Client: My target is a DUF1579 domain-containing protein from Hyphomicrobiales.

Target sequence: MDLYGWLVGSWEMQTVRHLDDGTTEESTGEIHFGWVLEGRAIQDIWIRPKRPAPSTMYGTTLRIFDPGIGGWHIIWSDPLNQDYSRQIGRAEGKDIVQVGEDSRGLKARWRFTEITADSFHWIGEERPSDSDPWQITYEHFARRTGP

Starting antibody Fv: VH: EVQLVESGGGLIQPGGSLRLSCVVSGFNVSSYTISWIRQAPGKGLEWVSVIGYGDRTLYADSVKGRFTISRDSSQNTLYLQMNSLRAEDTAVYYCARLIIFLDAWGQGTLVTVSS VL: DIQMTQSPSPLSASVGDRVTITCQASQDIEISLNWYQQKPGKAPKLLIHDADTLQAGVPSRFSGSGSGTDFTFTISSLQPEDIATYYCQQQYRTRYTFGGGTKVEIK

The two are predicted to dock like this:
């Protein structure tokens, strides 16, 4: 039920984009989580790079629990890039796994791993179909900066 | 407590081989990107190699084809296999987690390549 | 690879002096520039990440600035414990690269 409540507050992150040639491109980020809808949902504001640098991504995620499916609806919106997607989030051991499709129709898996009160490691993967292996696209290494 | 401890350095002749070890505690060696960084005596820092998610590896051009980075989760240890050593490989070798919020370095191990 | 050019090297100053070190990247690296301190016989220690953000526990006399290709590291009032070699490092793209270092000495 309260799968995401530990995220409430502010975070800084190192963002790692995995390129096709095996190299990485890195940037900064910040993300701010809060309860909305009188505690019925958690929302984030995700900004990349970290301010005051000019943003190349500025979006929001709404996460809403649905007892009918035993999971969380996840709705990502980034108007800077016109990037919109939907996922379903659930616990997997100590991790959180969020699965759906990206705006291009590729299968996407977003995981919160290595979770502590003040840190997490986020891993983004994609695949063309259920029969293809997951390929990493992004990682975020996060540290809490405020309540 | 996060700790990285390098070992395996020593004196070796040109053309020889050494394997460096970095024993990690306080985190799982396979959960994070970890690099080897070297510093020749009296010189600056030079990035050598990295192993990351899914055991993806990259190497500096100066060592590519001669050095191999690897890790073993069961021993929580990072390795650097160094083959065909040259005099210019003489340096203190550090293992480091170069993740800004989790930056951590070992104390280094000296490799001397000399006739 | 992204080349990092650091100056001056070396640098001598008196206790209490303002010390300024510059670093120039061979291409635009946004703000992905770190500053390390290395004391003799020790591993490097990260002081500043993302050009201007101090690591926890780093004294406020240390500061950084810049974006794009030109970056500056400043010690506002040099203390005896600040004798070290300082390195800039780009973390914009693997393969990470370091500046040549600036050895700071007390006159």

How does the antibody sit?

Consultant: It lies mostly across the target's strands. I mark antibody residues HC or LC, for heavy or light chain, and number each chain sequentially. HC Y32 and I99 rest on target F141, while HC Y53 hydrogen-bonds to target R111 and E125. LC CDR3 pairs backbone to backbone with the target strand running from T24 to E26.

All structures and outcomes here are computed predictions for the interface, not measurements. Each variant is compared with the parent sequence, the best design up to that point.

Client: What do HC L58Y and F101V do together?

Consultant: They are predicted to weaken binding. In the parent sequence, HC L58 lies against target G22 and T23, and HC F101 against target E12, M13 and R143. Valine may cover too little of that patch, but the variant cannot be placed reliably, and either mutation could be responsible.

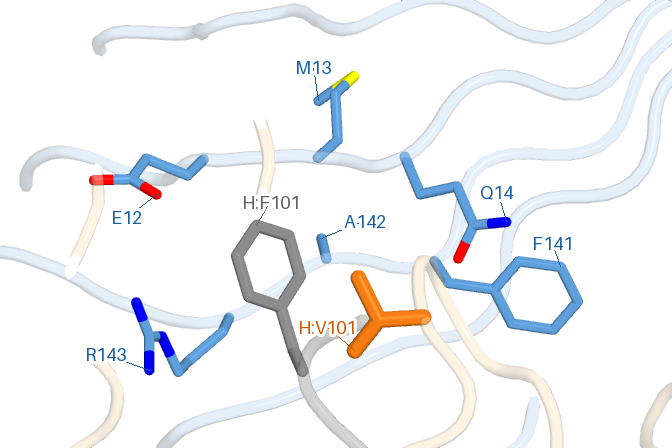
HC F101V overlaid on the parent pose near target E12, M13 and R143, with the old side chain gray, the new one orange and target residues blue. Only one of the repeated predictions is pictured each time, with dashes for its possible hydrogen bonds; a bond that most other predictions lack is treated as absent in the text.

Client: And HC I100H with LC D50E?

Consultant: The modelled interaction gets much weaker. HC I100 normally packs against target Q14 and hydrogen-bonds to it through the backbone, while LC D50 touches target T28 and forms a salt bridge with target K50. The new arrangement is uncertain, though a polar ring or a longer acid might fit poorly there.

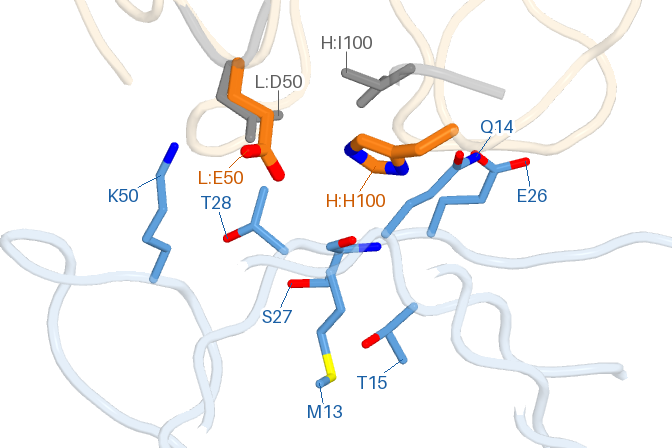
HC I100H and LC D50E on the parent pose, near target Q14, T28 and K50.

Client: What about HC L58N and I99N?

Consultant: That pair is strongly disfavored by the calculation. No dependable pose emerges, but polar amides plausibly substitute badly for the hydrophobic side chains resting on target G22, T23 and F141.

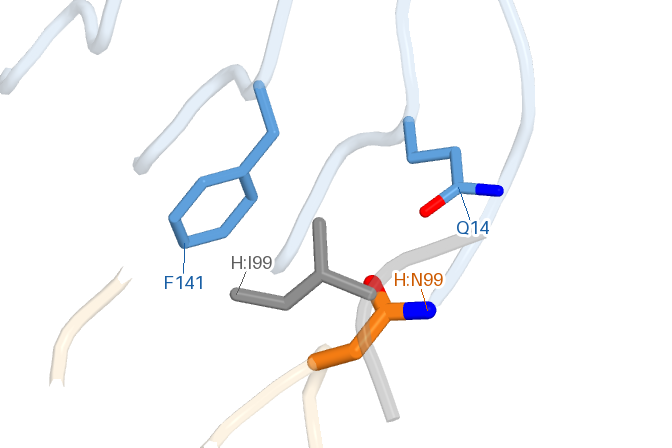
HC I99N beside target Q14 and F141.

Client: How do LC Y92S and Y96Q fare?

Consultant: They make a far poorer predicted binder. Both tyrosines engage target E26, LC Y92 through the backbone and LC Y96 through packing and a hydrogen bond. Their rings may help shape the loop, although the variant's contacts are unresolved.

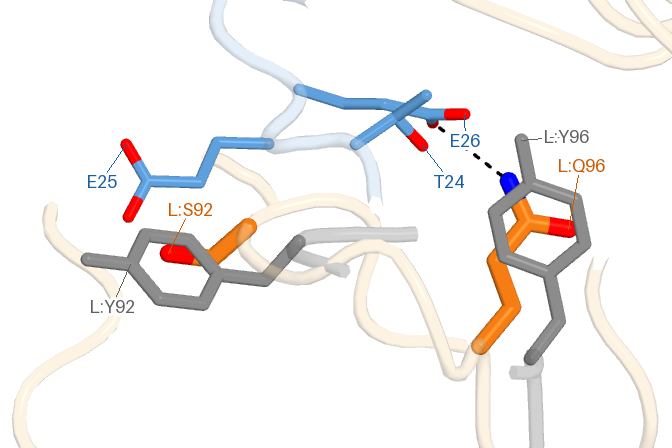
LC Y92S and Y96Q with target T24, E25 and E26.

Client: Suppose we combine HC I100Q and F101Y?

Consultant: That is predicted to be highly deleterious. Both mutations add polar groups where hydrophobic side chains meet target E12 through Q14. Burying such groups without partners is costly, but with no trustworthy pose, that explanation is tentative.

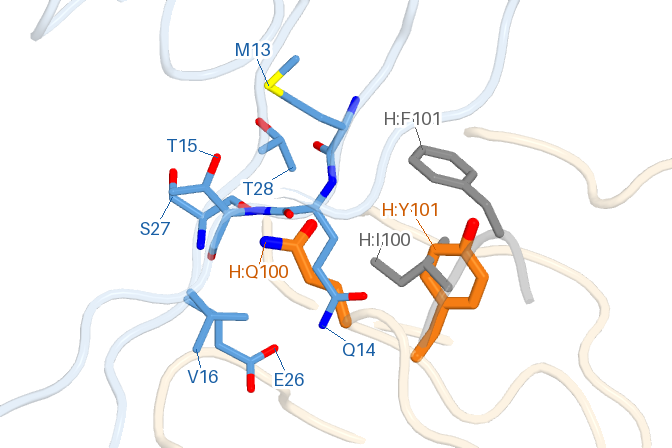
HC I100Q and F101Y on the parent pose, near target M13, Q14 and T28.

Client: What does HC T33H do alone?

Consultant: The modelled interaction gets much stronger, and this becomes the parent sequence. The CDR1 threonine has no steady contact, whereas histidine reaches target F141. Packing one ring against another apparently outweighs the loss of a hydrogen bond between HC R56 and target H18.

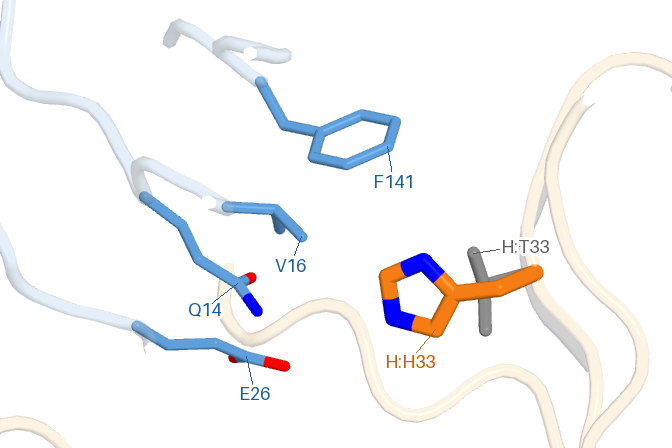
HC T33H among target Q14, V16, E26 and F141.

Client: And LC T53I with Y92T?

Consultant: They are predicted to weaken binding sharply. In the parent sequence, LC T53 only grazes target K50, while LC Y92 pairs with the backbone of target E26. A branched threonine might disturb that pairing, but the variant's placement is too uncertain to tell.

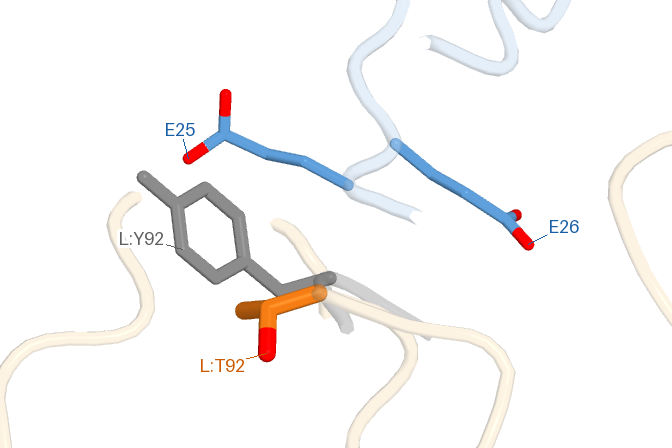
LC Y92T on the parent pose, beside target E25 and E26.

Client: What about LC R93Y by itself?

Consultant: The calculation strongly disfavors it. The arginine forms a salt bridge with target E25, which neutral tyrosine cannot reproduce. The new contacts are unclear, but this single mutation suggests that the positive charge matters.

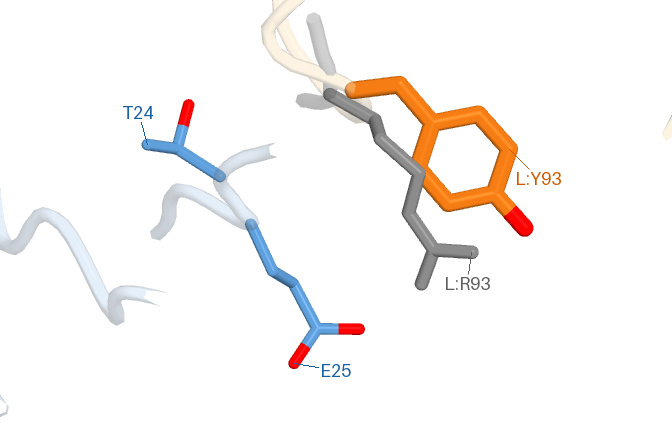
LC R93Y on the parent pose, beside target T24 and E25.

Client: How about HC I99L and L102F?

Consultant: This is a better predicted binder, and both mutations carry forward. HC L99 keeps the contact with target F141. HC L102 has no consistent partner, but phenylalanine spreads across target S119, F141, A142 and R143. HC H33 also gains packing against target V16 and E139, and a hydrogen bond to the latter. The added ring is a plausible cause, though the mutations arrive together.

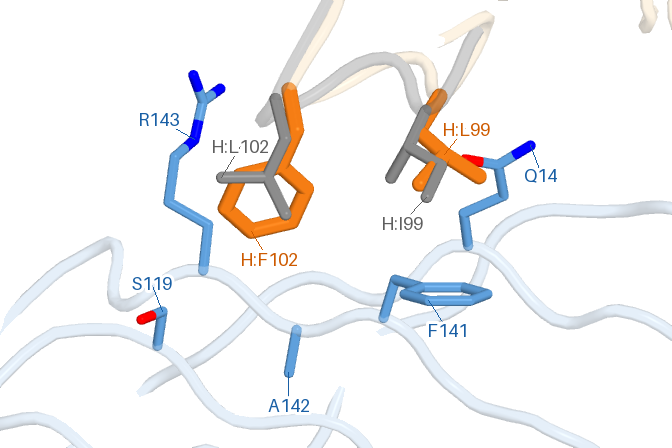
HC I99L and L102F with target S119, F141, A142 and R143.

Client: What happens with HC L58K and I100M?

Consultant: The modelled interaction gets far weaker. Long, flexible side chains, one of them charged, replace the branched ones against target G22, T23 and Q14. They may pack less snugly, but there is no reliable structure to confirm it.

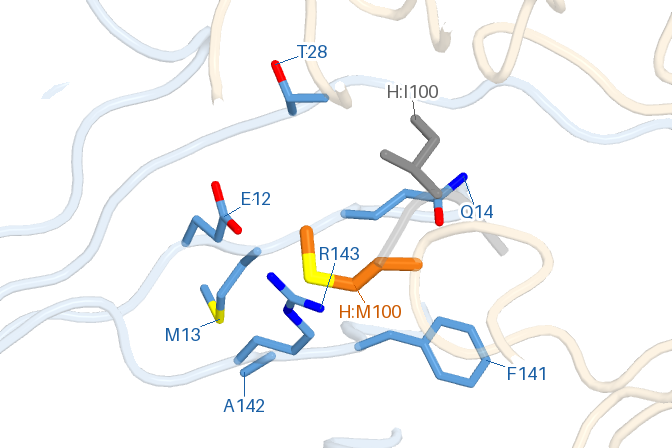
HC I100M near target M13, Q14 and T28.

Client: And HC L58W with F102T?

Consultant: That combination is predicted to be strongly deleterious. HC W58 trades leucine's contacts for packing on target T24 and a hydrogen bond to the backbone of target G22. HC T102 merely brushes target R143, abandoning the rest of phenylalanine's patch. Elsewhere, HC R56 gains hydrogen bonds, while HC H33 and F101 lose some packing. The gains seemingly cannot repay the lost coverage.

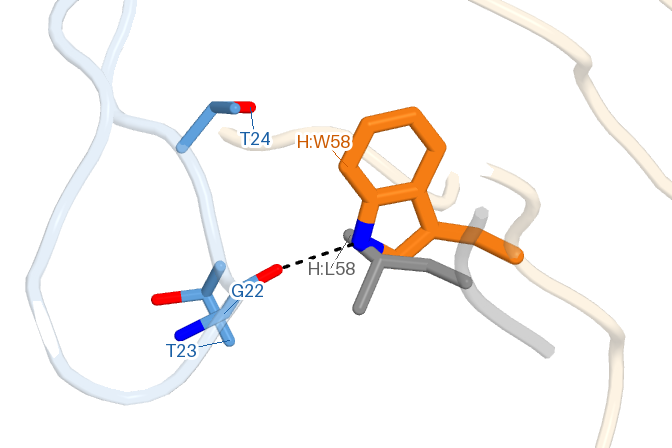
HC L58W beside target G22, T23 and T24.

Client: What do HC G54R and D103H give?

Consultant: They are predicted to strengthen binding, and both join the parent sequence. Where glycine has no steady contact, HC R54 extends from CDR2 to form a salt bridge with target E125, perhaps outweighing repulsion from nearby target R109 and R111. LC Y92 gains packing on target E25, and HC L58 loses it on target G22. HC position 103 has no lasting contact before or after, though an indirect contribution remains possible.

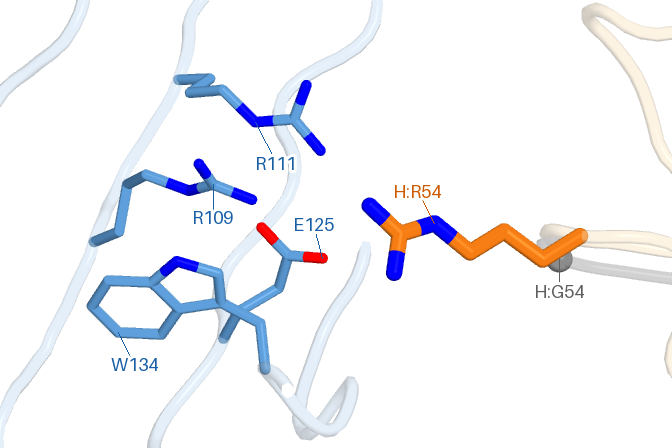
HC G54R among target R109, R111, E125 and W134.

Client: What is the effect of HC F102I?

Consultant: It yields a poorer predicted binder. Isoleucine fails to hold the contacts with target S119 and F141 through R143. Hydrophobicity alone therefore seems insufficient, consistent with the original leucine also missing this patch.

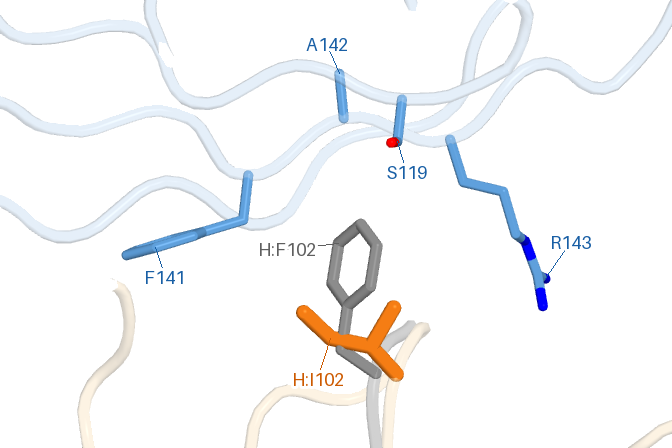
HC F102I near target S119, F141, A142 and R143.

Client: And HC F102W with LC D50S?

Consultant: The pair is disfavored by the calculation. Tryptophan still meets target F141 through R143 but misses target S119. Serine only skims target T28, where aspartate packs and hydrogen-bonds. HC S31 and F101 also lose some packing. Either mutation could account for the decline.

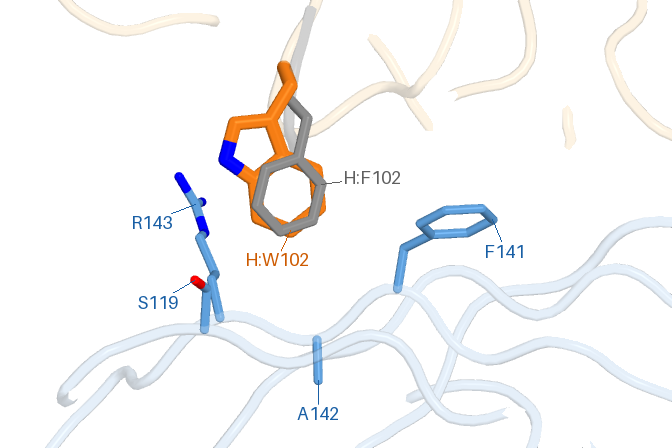
HC F102W near target S119, F141, A142 and R143.

Client: How do HC L99P and LC Y92D compare?

Consultant: They are predicted to weaken binding greatly. Proline still touches target F141, though it may strain the loop. LC D92 keeps the backbone pairing with target E26, but loses tyrosine's packing and hydrogen bond with target E25. It also brings a negative charge near those glutamates, which is probably unfavorable.

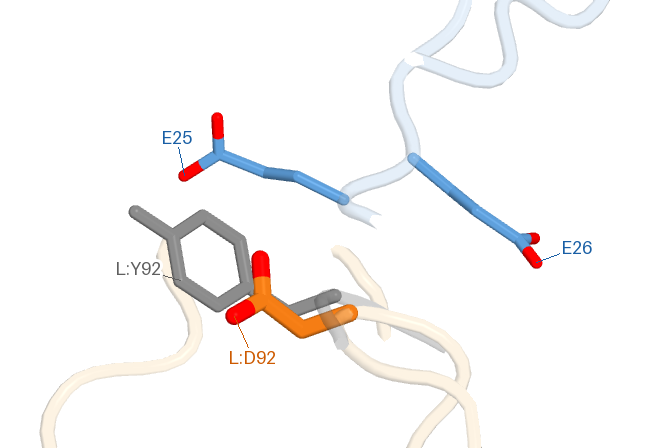
LC Y92D beside target E25 and E26.

Client: What about LC T94N?

Consultant: The modelled interaction gets weaker. Asparagine preserves the backbone pairing with target T24 but loses threonine's additional hydrogen bonds to that residue. It packs against target T23, which HC L58 stops touching. Threonine's short, hydroxyl-bearing side chain appears better matched to this strand.

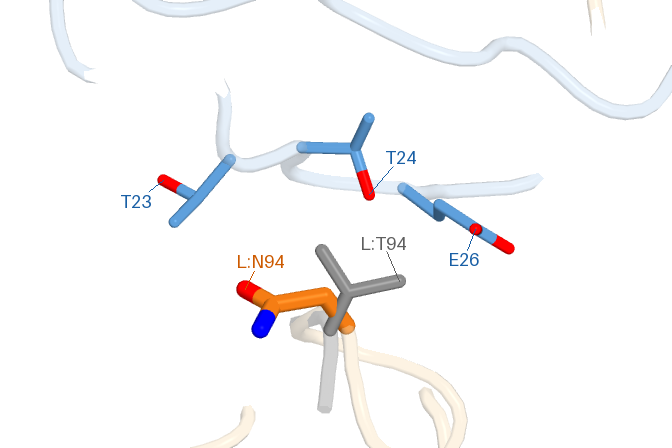
LC T94N with target T23, T24 and E26.

Client: Which design comes out best overall?

Consultant: The one carrying HC T33H, G54R, I99L, L102F and D103H, with LC unchanged. It is a far better predicted binder than the start, and its interface is modelled with confidence.

Its sequence: VH: EVQLVESGGGLIQPGGSLRLSCVVSGFNVSSYHISWIRQAPGKGLEWVSVIGYRDRTLYADSVKGRFTISRDSSQNTLYLQMNSLRAEDTAVYYCARLLIFFHAWGQGTLVTVSS VL: DIQMTQSPSPLSASVGDRVTITCQASQDIEISLNWYQQKPGKAPKLLIHDADTLQAGVPSRFSGSGSGTDFTFTISSLQPEDIATYYCQQQYRTRYTFGGGTKVEIK

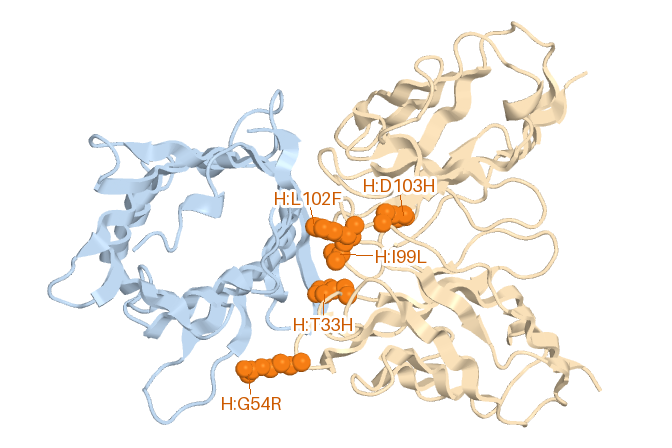
The final complex, with the target pale blue, the antibody pale orange and side chains that differ from the start as orange spheres.

Client: So what does this target want from a binder?

Consultant: The predictions favor surrounding target F141 with rings and hydrophobic side chains: histidine at HC 33, leucine or isoleucine at HC 99, and phenylalanine at HC 102. They also favor arginines facing target glutamates, with LC R93 at E25 and, less certainly, HC R54 at E125. Along target T24 to E26, they favor backbone pairing supported by threonine at LC 94 and, judging from paired mutations, tyrosines at LC 92 and 96.

Keeping HC L58, I100 and F101, along with LC D50, also looks prudent, although no variant isolates them. The calculations argue against making the hydrophobic contacts polar, removing the ring at HC 102, or placing an acid beside the target's acidic strand.